The target was a superoxide dismutase copper/zinc binding domain-containing protein from a viral metagenome.

Target sequence: MGQAPSNIDIKEAVTVFSVSDTATNKGKISGVVIFKQYDDHVKVTMNLTGLKRNKKHGFHIHVNGDLREGCKSCCSHYNPTGNTHGGLRDENSHAGDLGNIEGDSKGECATSFTTGKFTVSEIVGRSLIIHEDEDDLGRGDEKDSETTGHSGARIACAIIGIVSENC

Starting antibody Fv, numbered sequentially along the heavy (H:) and light (L:) chains: VH: EVQLQQSGPELVKPGASVKMSCKASGYDSNLRPMHWVKQKPGQGLEWIGFIKSKYDRIKYNEKFKGKATLTSDKSSSTAYMELSSLTSKDSAVYYCARDDKRALSMAYWGQGTTLTVSS VL: DVLMTQTPLSLPVSLGDQASISCRSSQSAEDYEGNNYLEWYLQKPGQSPKLLIYKGSNRLSGVPDRFSGSGSGTDFTLKISRVEAEDLGVYYCFQGWHKPYTFGGGTKLEIK

Predicted starting complex, target first:
Amino acid sequence: MGQAPSNIDIKEAVTVFSVSDTATNKGKISGVVIFKQYDDHVKVTMNLTGLKRNKKHGFHIHVNGDLREGCKSCCSHYNPTGNTHGGLRDENSHAGDLGNIEGDSKGECATSFTTGKFTVSEIVGRSLIIHEDEDDLGRGDEKDSETTGHSGARIACAIIGIVSENC
Amino acid sequence: EVQLQQSGPELVKPGASVKMSCKASGYDSNLRPMHWVKQKPGQGLEWIGFIKSKYDRIKYNEKFKGKATLTSDKSSSTAYMELSSLTSKDSAVYYCARDDKRALSMAYWGQGTTLTVSS
Amino acid sequence: DVLMTQTPLSLPVSLGDQASISCRSSQSAEDYEGNNYLEWYLQKPGQSPKLLIYKGSNRLSGVPDRFSGSGSGTDFTLKISRVEAEDLGVYYCFQGWHKPYTFGGGTKLEIK
Repeated sequence: MGQAPSNIDIKEAVTVFSVSDTATNKGKISGVVIFKQYDDHVKVTMNLTGLKRNKKHGFHIHVNGDLREGCKSCCSHYNPTGNTHGGLRDENSHAGDLGNIEGDSKGECATSFTTGKFTVSEIVGRSLIIHEDEDDLGRGDEKDSETTGHSGARIACAIIGIVSENC
Repeated sequence: EVQLQQSGPELVKPGASVKMSCKASGYDSNLRPMHWVKQKPGQGLEWIGFIKSKYDRIKYNEKFKGKATLTSDKSSSTAYMELSSLTSKDSAVYYCARDDKRALSMAYWGQGTTLTVSS
Repeated sequence: DVLMTQTPLSLPVSLGDQASISCRSSQSAEDYEGNNYLEWYLQKPGQSPKLLIYKGSNRLSGVPDRFSGSGSGTDFTLKISRVEAEDLGVYYCFQGWHKPYTFGGGTKLEIK
């Protein structure tokens, strides 16, 4: 198995949510999230269905890509800097804090954003999790505002997998 | 380490208001709540509420809404609690306590402010 | 409000005894991630409360390892393996999950 692909930078990763993954997708969320590496940022692009209509969902990268106990074994938010929870644009945030995604009137989300908080190589093999409730971005008055943004249950989780040009 | 210094004892008449302070010194972060706790003489502890100064978030125990008002001064690292329309039932020791970001619990306590409402 | 019931109300011991204090919460103190926001405090005579245990079982730095917390959901226990004179006072459990946050009624640990 050798070392991580440090000799070849990983430029693209993908996460696939499938309704057939009943243990890890109680929210019945379907679609794809693509992470593309640029010189100084990552572009995150998504096309998802099955979200709650006109509702926001916490959206986070978690440390482990370990699905042996469903979403629970993904453990906490990816946080190499030891910060407390925040939003996508907050200086004080976990690297894996991606804010909220929102289902439109049909429960669909087709959008993109960029972030400089990580590289694609750093997140490959970890997990992407969608929560049931809106992330309060660390601004709420709940005990877990500072950890998960009071986002509620993990309703879908999936591995951030490598995309290679040589398939 | 955080140290909390509370204002001194207060002796007041029924119907008055009082504002007590809690000054943080040492290593401290206003990202974590400052809690206030009431303890009547010889009795247990009762949570009043907290204030998160950075985001101006205040949460009260419903029992104390209208009685207690929590504020803070970010520049002086001081939290305040005002108690209004005082009665003898308000006579107690009042503590401030700073939440710790790792424990998410009241790890640092002031020495308490004794309030006596005479008559 | 969440009712926190402690037993016993008074716990007479001899120095060196093991002590066990129970705390029952009328609602679960567990979040969606499995964290139990149950805390144990000691208040010695004339002093402010001191945090001993957070999240059900974690000792705060500086708390002797003779203190241990256990339990989950609604039922929690604080044990002291060998009581010392400095351990005497009133112990409170506290739930910090449901607003308003609530304390138990206290357990006085005292010498027989």

All structures and binding effects described here came from prediction, not measurement.

## Variant 1: L:E39A and L:Y101F

In the starting design, the first reference, L:Glu39 formed a salt bridge with target Lys143, and L:Tyr101 grazed Asp141 and Lys143 (unprefixed residues are the target's). With both replaced, the variant was expected to bind about as well, and the reference stayed. L:Ala39 lost the bridge and L:Phe101 only brushed Lys143. Elsewhere, H:Arg57 gained a salt bridge to Asp141 and H:Arg32 a hydrogen bond to Thr84, which may have offset the loss.

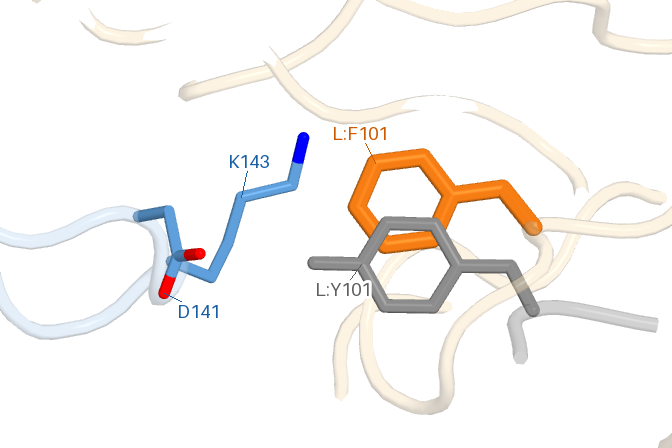
L:Y101F near Asp141 and Lys143, with the old side chain in gray, the new one in orange and target residues in blue. The close-ups each come from a single predicted structure, whose polar contacts are dashed; only those that persist from model to model count as bonds in the text.

## Variant 2: H:Y55N

H:Tyr55, in CDR-H2, rested against Arg139. Swapping it for the small, polar asparagine left expected binding essentially unchanged. H:Asn55 made no lasting contact, and H:Lys52 and H:Arg57 lost backbone hydrogen bonds to Gly138 and Arg139, while L:Trp97 picked up His150. The ring seemed dispensable.

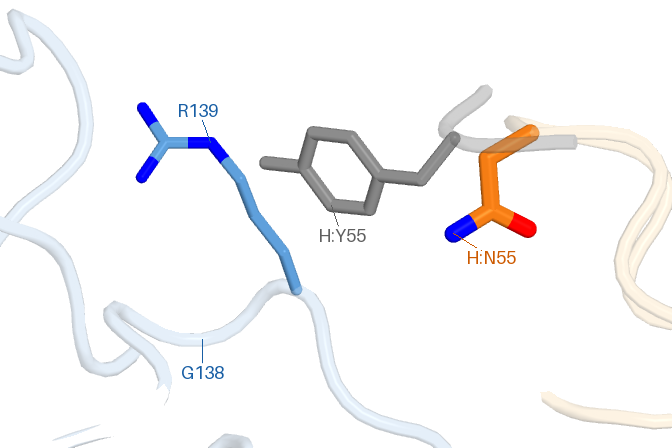
H:Y55N beside target Gly138 and Arg139.

## Variant 3: H:K101T, L:Y37G and L:G96S

H:Lys101 lightly touched Gly82 and Thr84, L:Tyr37 lay against Lys143, and L:Gly96 just reached that same lysine. This variant was expected to be a far weaker binder and was dropped. No reliable binding arrangement emerged, so its contacts could not be read. Removing a ring and enlarging a glycine could have disturbed the surroundings of Lys143, but none of the changes could be blamed individually.

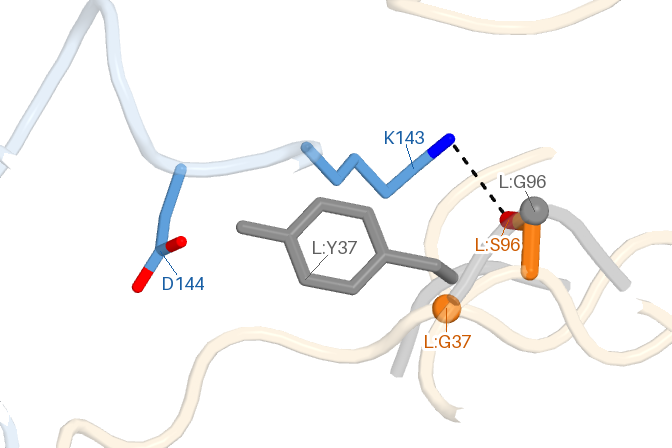
L:G96S and L:Y37G with target Lys143 and Asp144.

## Variant 4: H:R32I, H:K52R and L:E33S

H:Arg32 and H:Lys52 both formed salt bridges with Glu146, and H:Lys52 also hydrogen-bonded to the backbone of Gly138 and Gly140. L:Glu33 paired with Arg154. The combination was expected to be a weaker binder than the reference.

H:Ile32 lost touch with the target, and L:Ser33 merely skimmed Thr148 and Arg154. H:Arg52 kept Glu146 and Gly140 but not Gly138. Giving up charge pairs on both chains without replacement was a plausible cause, though their shares were unknown.

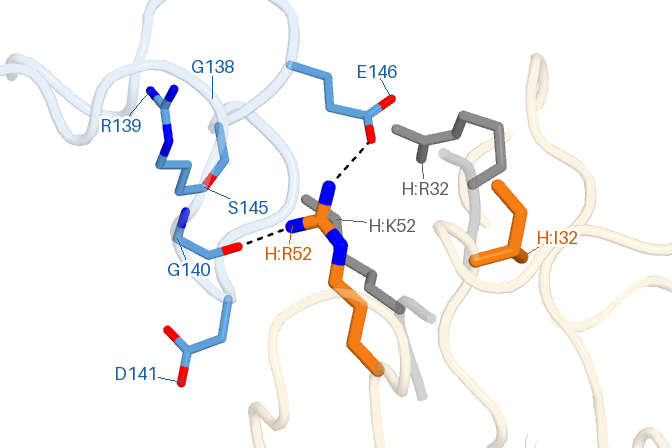
H:K52R and H:R32I near target Gly138, Gly140 and Glu146.

## Variant 5: H:Y55L

This change put a branched hydrophobic side chain where H:Tyr55 met Arg139. The expected result was a binder of similar strength. Like asparagine, leucine failed to hold Arg139, and L:Trp97 again gained His150. That such different replacements were tolerated suggested little depended on this position.

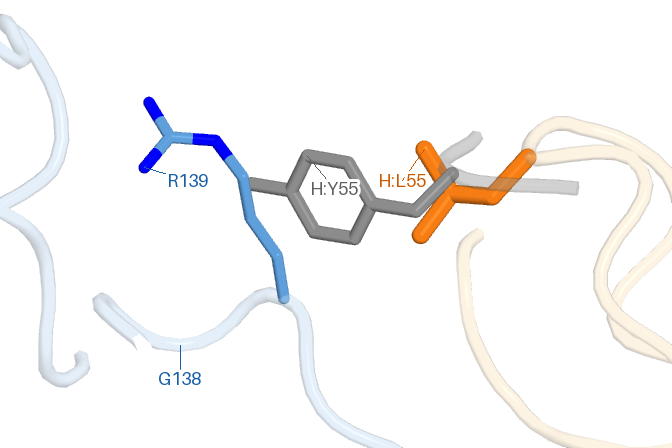
H:Y55L beside target Gly138 and Arg139.

## Variant 6: H:Y55F, H:R57D and H:L104I

H:Tyr55 leaned on Arg139, and H:Arg57 hydrogen-bonded to its backbone. In CDR-H3, H:Leu104 nestled against Lys143 and hydrogen-bonded to it through the backbone. Together, the changes were expected to make binding neither stronger nor weaker, so the reference stood.

H:Phe55 and H:Ile104 had no persistent contacts, H:Asp57 sat near the like-charged Asp141, and H:Lys52 lost its bridge to Glu146. Neighbours may have compensated: H:Lys59 formed a salt bridge with Asp141, and H:Ser105 hydrogen-bonded to Lys143.

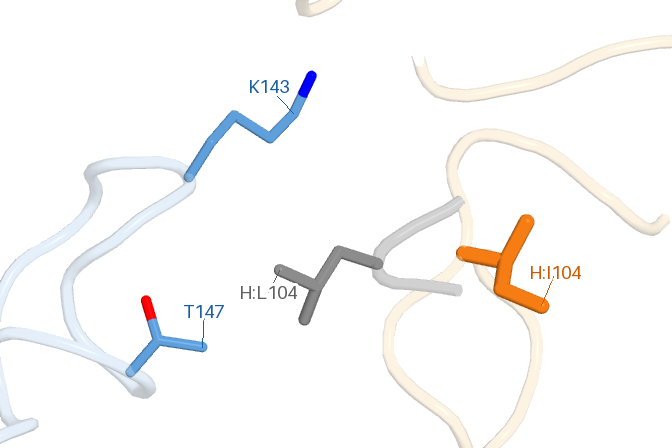
H:L104I with target Lys143 and Thr147.

## Variant 7: H:L31G, H:F50Y and H:L104T

H:Leu31 brushed Asn92 and Glu146, H:Phe50 pressed against Asp141, and H:Leu104 held Lys143. The variant was expected to be roughly as strong a binder as the reference, which remained in place.

The antibody shifted on the target. H:Tyr50 hydrogen-bonded to the Asp141 backbone, H:Thr104 scarcely reached Lys143, and H:Gly31 held nothing. H:Ser105 again bonded to Lys143, and H:Arg57 paired with Asp141 while H:Lys52 let go of Glu146. Gains and losses apparently balanced.

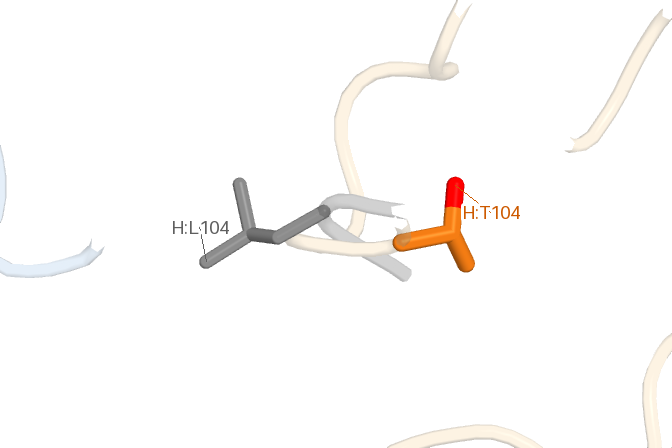
H:L104T, with the old binder laid onto the new pose and no target residue close enough to draw.

## Variant 8: H:R57I

H:Arg57, in CDR-H2, donated a hydrogen bond to the Arg139 backbone. With isoleucine there, the design was expected to be a stronger binder, and it became the reference.

H:Ile57 fitted against both Arg139 and Asp141. H:Lys59 gained a salt bridge to Asp141, and L:Glu33 reached Thr148. Even charged residues offer carbon atoms for a nonpolar neighbour to cover, and a compact side chain probably did that while leaving the Asp141 carboxylate available to H:Lys59.

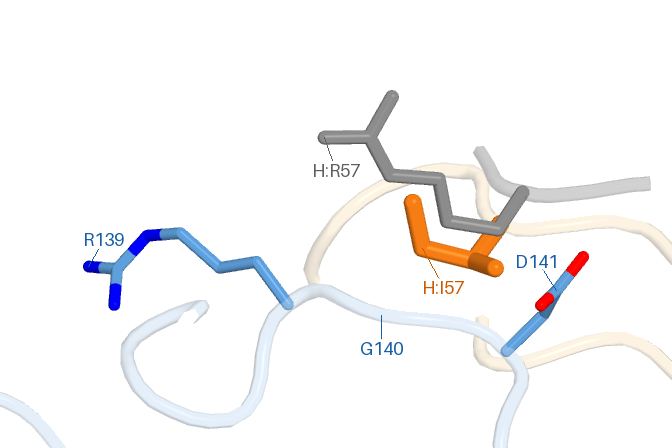
H:R57I with target Arg139, Gly140 and Asp141.

## Variant 9: L:N35D

L:Asn35, in CDR-L1, had no regular contact with the target. Making it acidic had no appreciable effect on expected binding, and variant 8 remained the reference. L:Asp35 found no partner either, so the charge was probably too remote to matter.

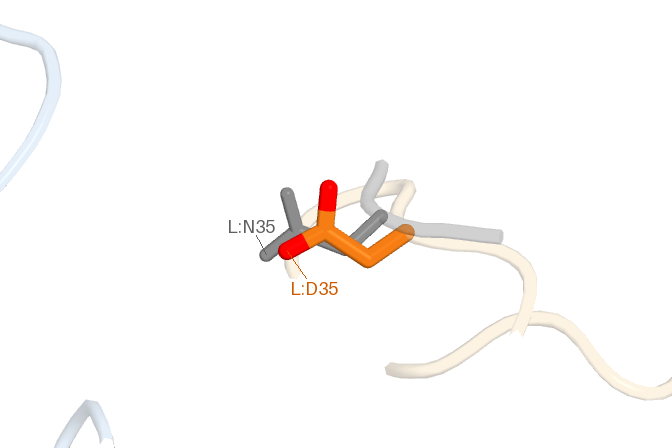
L:N35D, with no target residue close enough to draw.

## Variant 10: H:I57Y

Tyrosine replaced the isoleucine that lay against Arg139 and Asp141. A far weaker binder was expected from this single change, and it was discarded.

H:Tyr57 touched Asp141 and hydrogen-bonded to it, but no longer covered Arg139. H:Phe50 lost its contact with Asp141, and L:Lys99 lost its salt bridge there. The rigid ring probably crowded out the aspartate's existing partners, costing more than the new hydrogen bond returned.

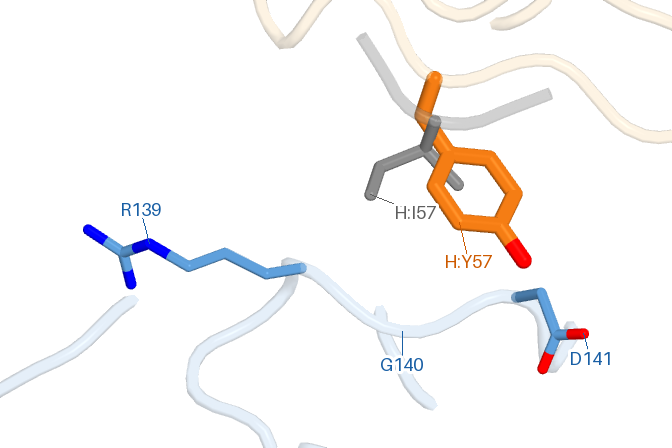
H:I57Y with target Arg139, Gly140 and Asp141.

## Variant 11: H:F50Y

This change added a hydroxyl to the ring that pressed against Asp141. The variant was expected to be a weaker binder, so phenylalanine stayed.

H:Tyr50 hydrogen-bonded to the Asp141 backbone, but H:Lys59 no longer lay against that residue and the L:Lys99 salt bridge to it disappeared. Again, a new bond seemed to displace better interactions. The same change had been tolerated in variant 7, though with different neighbours and a shifted pose.

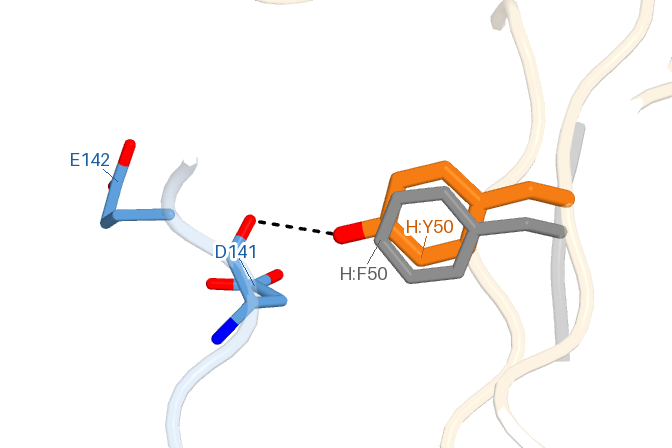
H:F50Y with target Asp141 and Glu142.

## Variant 12: L:Y37D

L:Tyr37, in CDR-L1, flanked Lys143. With aspartate in its place, the design was expected to bind on a par with the reference, and the change was not kept. L:Asp37 formed a salt bridge with Lys143, while L:Tyr32 lost contact with Gly152. Charge pairing apparently stood in for the ring without surpassing it.

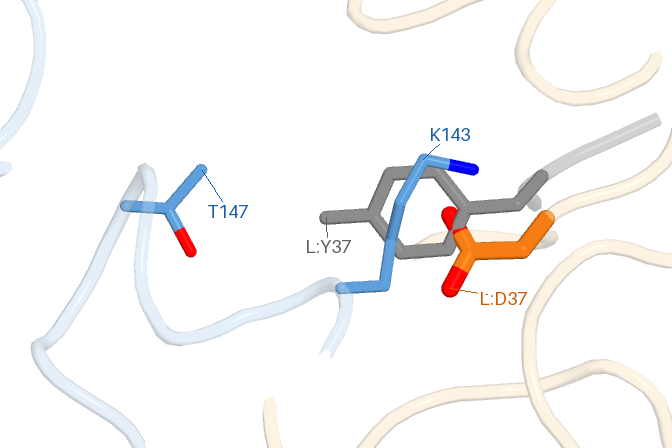
L:Y37D with target Lys143 and Thr147.

## Variant 13: H:K101G and L:Y37F

H:Lys101 made glancing contact with Gly82 and Thr84, and L:Tyr37 lay along Lys143. Changing both gave what was expected to be a weaker binder.

L:Phe37 preserved the Lys143 contact, whereas H:Gly101 touched nothing steadily. H:Arg32 and H:Leu104 no longer rested against Glu146, and L:Glu33 left Thr148. A glycine could have loosened CDR-H3, and variant 3 had also lacked H:Lys101, but both variants changed L:Tyr37 too, so the cause stayed open.

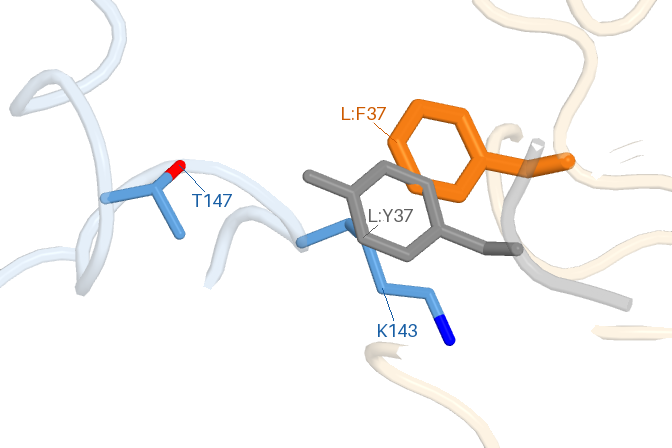
L:Y37F with target Lys143 and Thr147.

## Variant 14: H:R32D, H:K54R and L:D31N

H:Arg32 lay against Glu146 and formed a salt bridge with it. Neither H:Lys54 nor L:Asp31 held the target in the reference. This variant was expected to be a stronger binder, and all three changes were carried forward.

H:Asp32 made no stable contact, H:Arg54 grazed Asn92, and L:Asn31 grazed Asp144. Elsewhere, H:Lys52 settled against Glu146, L:Trp97 against His150 and L:Tyr101 against Lys143. That added packing may have helped, as might removing a negative charge near Asp144, but no change was tested alone. The H:Arg32 bridge was evidently not essential.

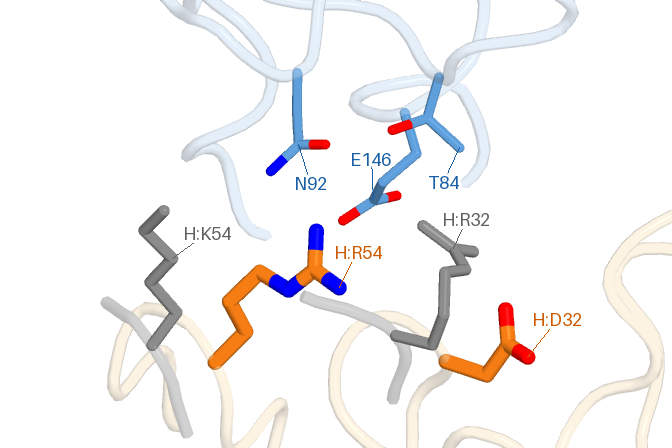
H:R32D and H:K54R with target Thr84, Asn92 and Glu146.

## Variant 15: H:S53P and H:D99E

H:Ser53, in CDR-H2, had no lasting target contact, and H:Asp99, in CDR-H3, only just reached Lys143. The pair yielded a design expected to be a stronger binder, which became the reference.

H:Glu99, longer by one methylene, formed a salt bridge with Lys143. H:Pro53 stayed off the target but may have stiffened its loop. H:Arg54 took over the Glu146 bridge from H:Lys52, and H:Tyr55 gained Gly138, although H:Asp32 now sat near the like-charged Glu146. Better reach and loop shape were both plausible explanations and could not be separated.

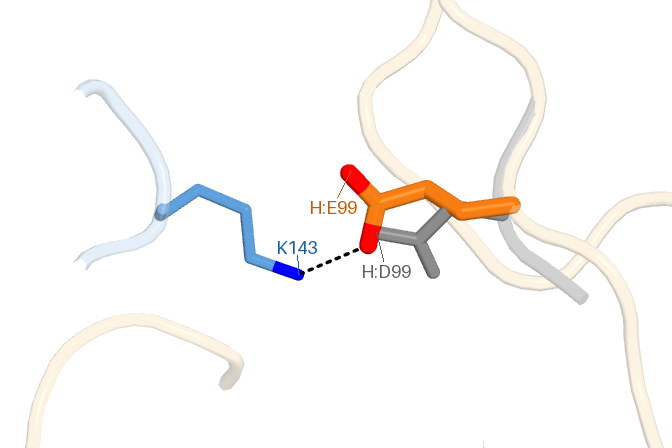
H:D99E with target Lys143.

## Variant 16: H:R54H and L:G96F

H:Arg54 paired with Glu146, and L:Gly96, in CDR-L3, sat at the edge of contact with Lys143. With both replaced, the design was expected to be a far weaker binder, and the reference stood.

The shorter, mostly neutral H:His54 lost the bridge, though H:Lys52 recovered one to Glu146 while losing its hydrogen bond to the Glu142 backbone. L:Phe96 lay against Lys143. The contacts did not explain so large a drop. Both variants replacing L:Gly96 fared very poorly, hinting at little room there, but neither isolated that change.

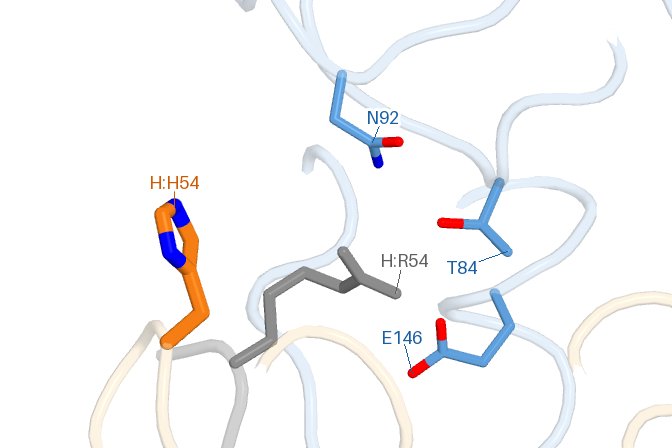
H:R54H with target Thr84, Asn92 and Glu146.

## The final design and what the target wants

Variant 15 was the best overall, carrying H:R32D, H:S53P, H:K54R, H:R57I, H:D99E and L:D31N. It was expected to be a far stronger binder than the starting design, and its interface was predicted with confidence.

Final sequence: VH: EVQLQQSGPELVKPGASVKMSCKASGYDSNLDPMHWVKQKPGQGLEWIGFIKPRYDIIKYNEKFKGKATLTSDKSSSTAYMELSSLTSKDSAVYYCAREDKRALSMAYWGQGTTLTVSS VL: DVLMTQTPLSLPVSLGDQASISCRSSQSAENYEGNNYLEWYLQKPGQSPKLLIYKGSNRLSGVPDRFSGSGSGTDFTLKISRVEAEDLGVYYCFQGWHKPYTFGGGTKLEIK

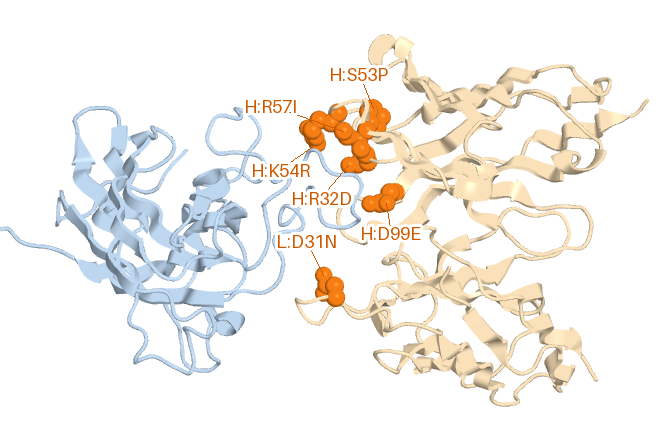
The whole final complex, with the target in pale blue, the binder in pale orange and side chains that differ from the start as orange spheres.

The predictions favored a binder that gripped the charged loop from Gly138 to Arg154, centred on Asp141 and Lys143. Around Asp141, they favored nonpolar side chains at H:Phe50 and H:Ile57, backed by positive charges at H:Lys59 and L:Lys99, the latter also pairing with Glu142. H:Lys52 supplied hydrogen bonds to the loop's backbone.

For Lys143, the favored design provided an acid with enough reach, H:Glu99, amid the hydrophobic surfaces of H:Leu104, L:Tyr37, L:Trp97 and L:Tyr101. Farther out, H:Arg54 matched Glu146, L:Glu33 matched Arg154, and L:Tyr32 hydrogen-bonded to Asp144 while covering His150, Gly152 and Ala153. Positions H:55 and L:35 appeared tolerant, and L:37 accepted an acid in place of its ring.

The predictions argued most clearly against tyrosine at H:57 or, alongside H:Ile57, at H:50, where a new hydrogen bond came at the expense of Asp141's other partners. More tentatively, since the evidence came from combined changes, they favored keeping L:Gly96 and H:Lys101 and not shedding several charge pairs at once.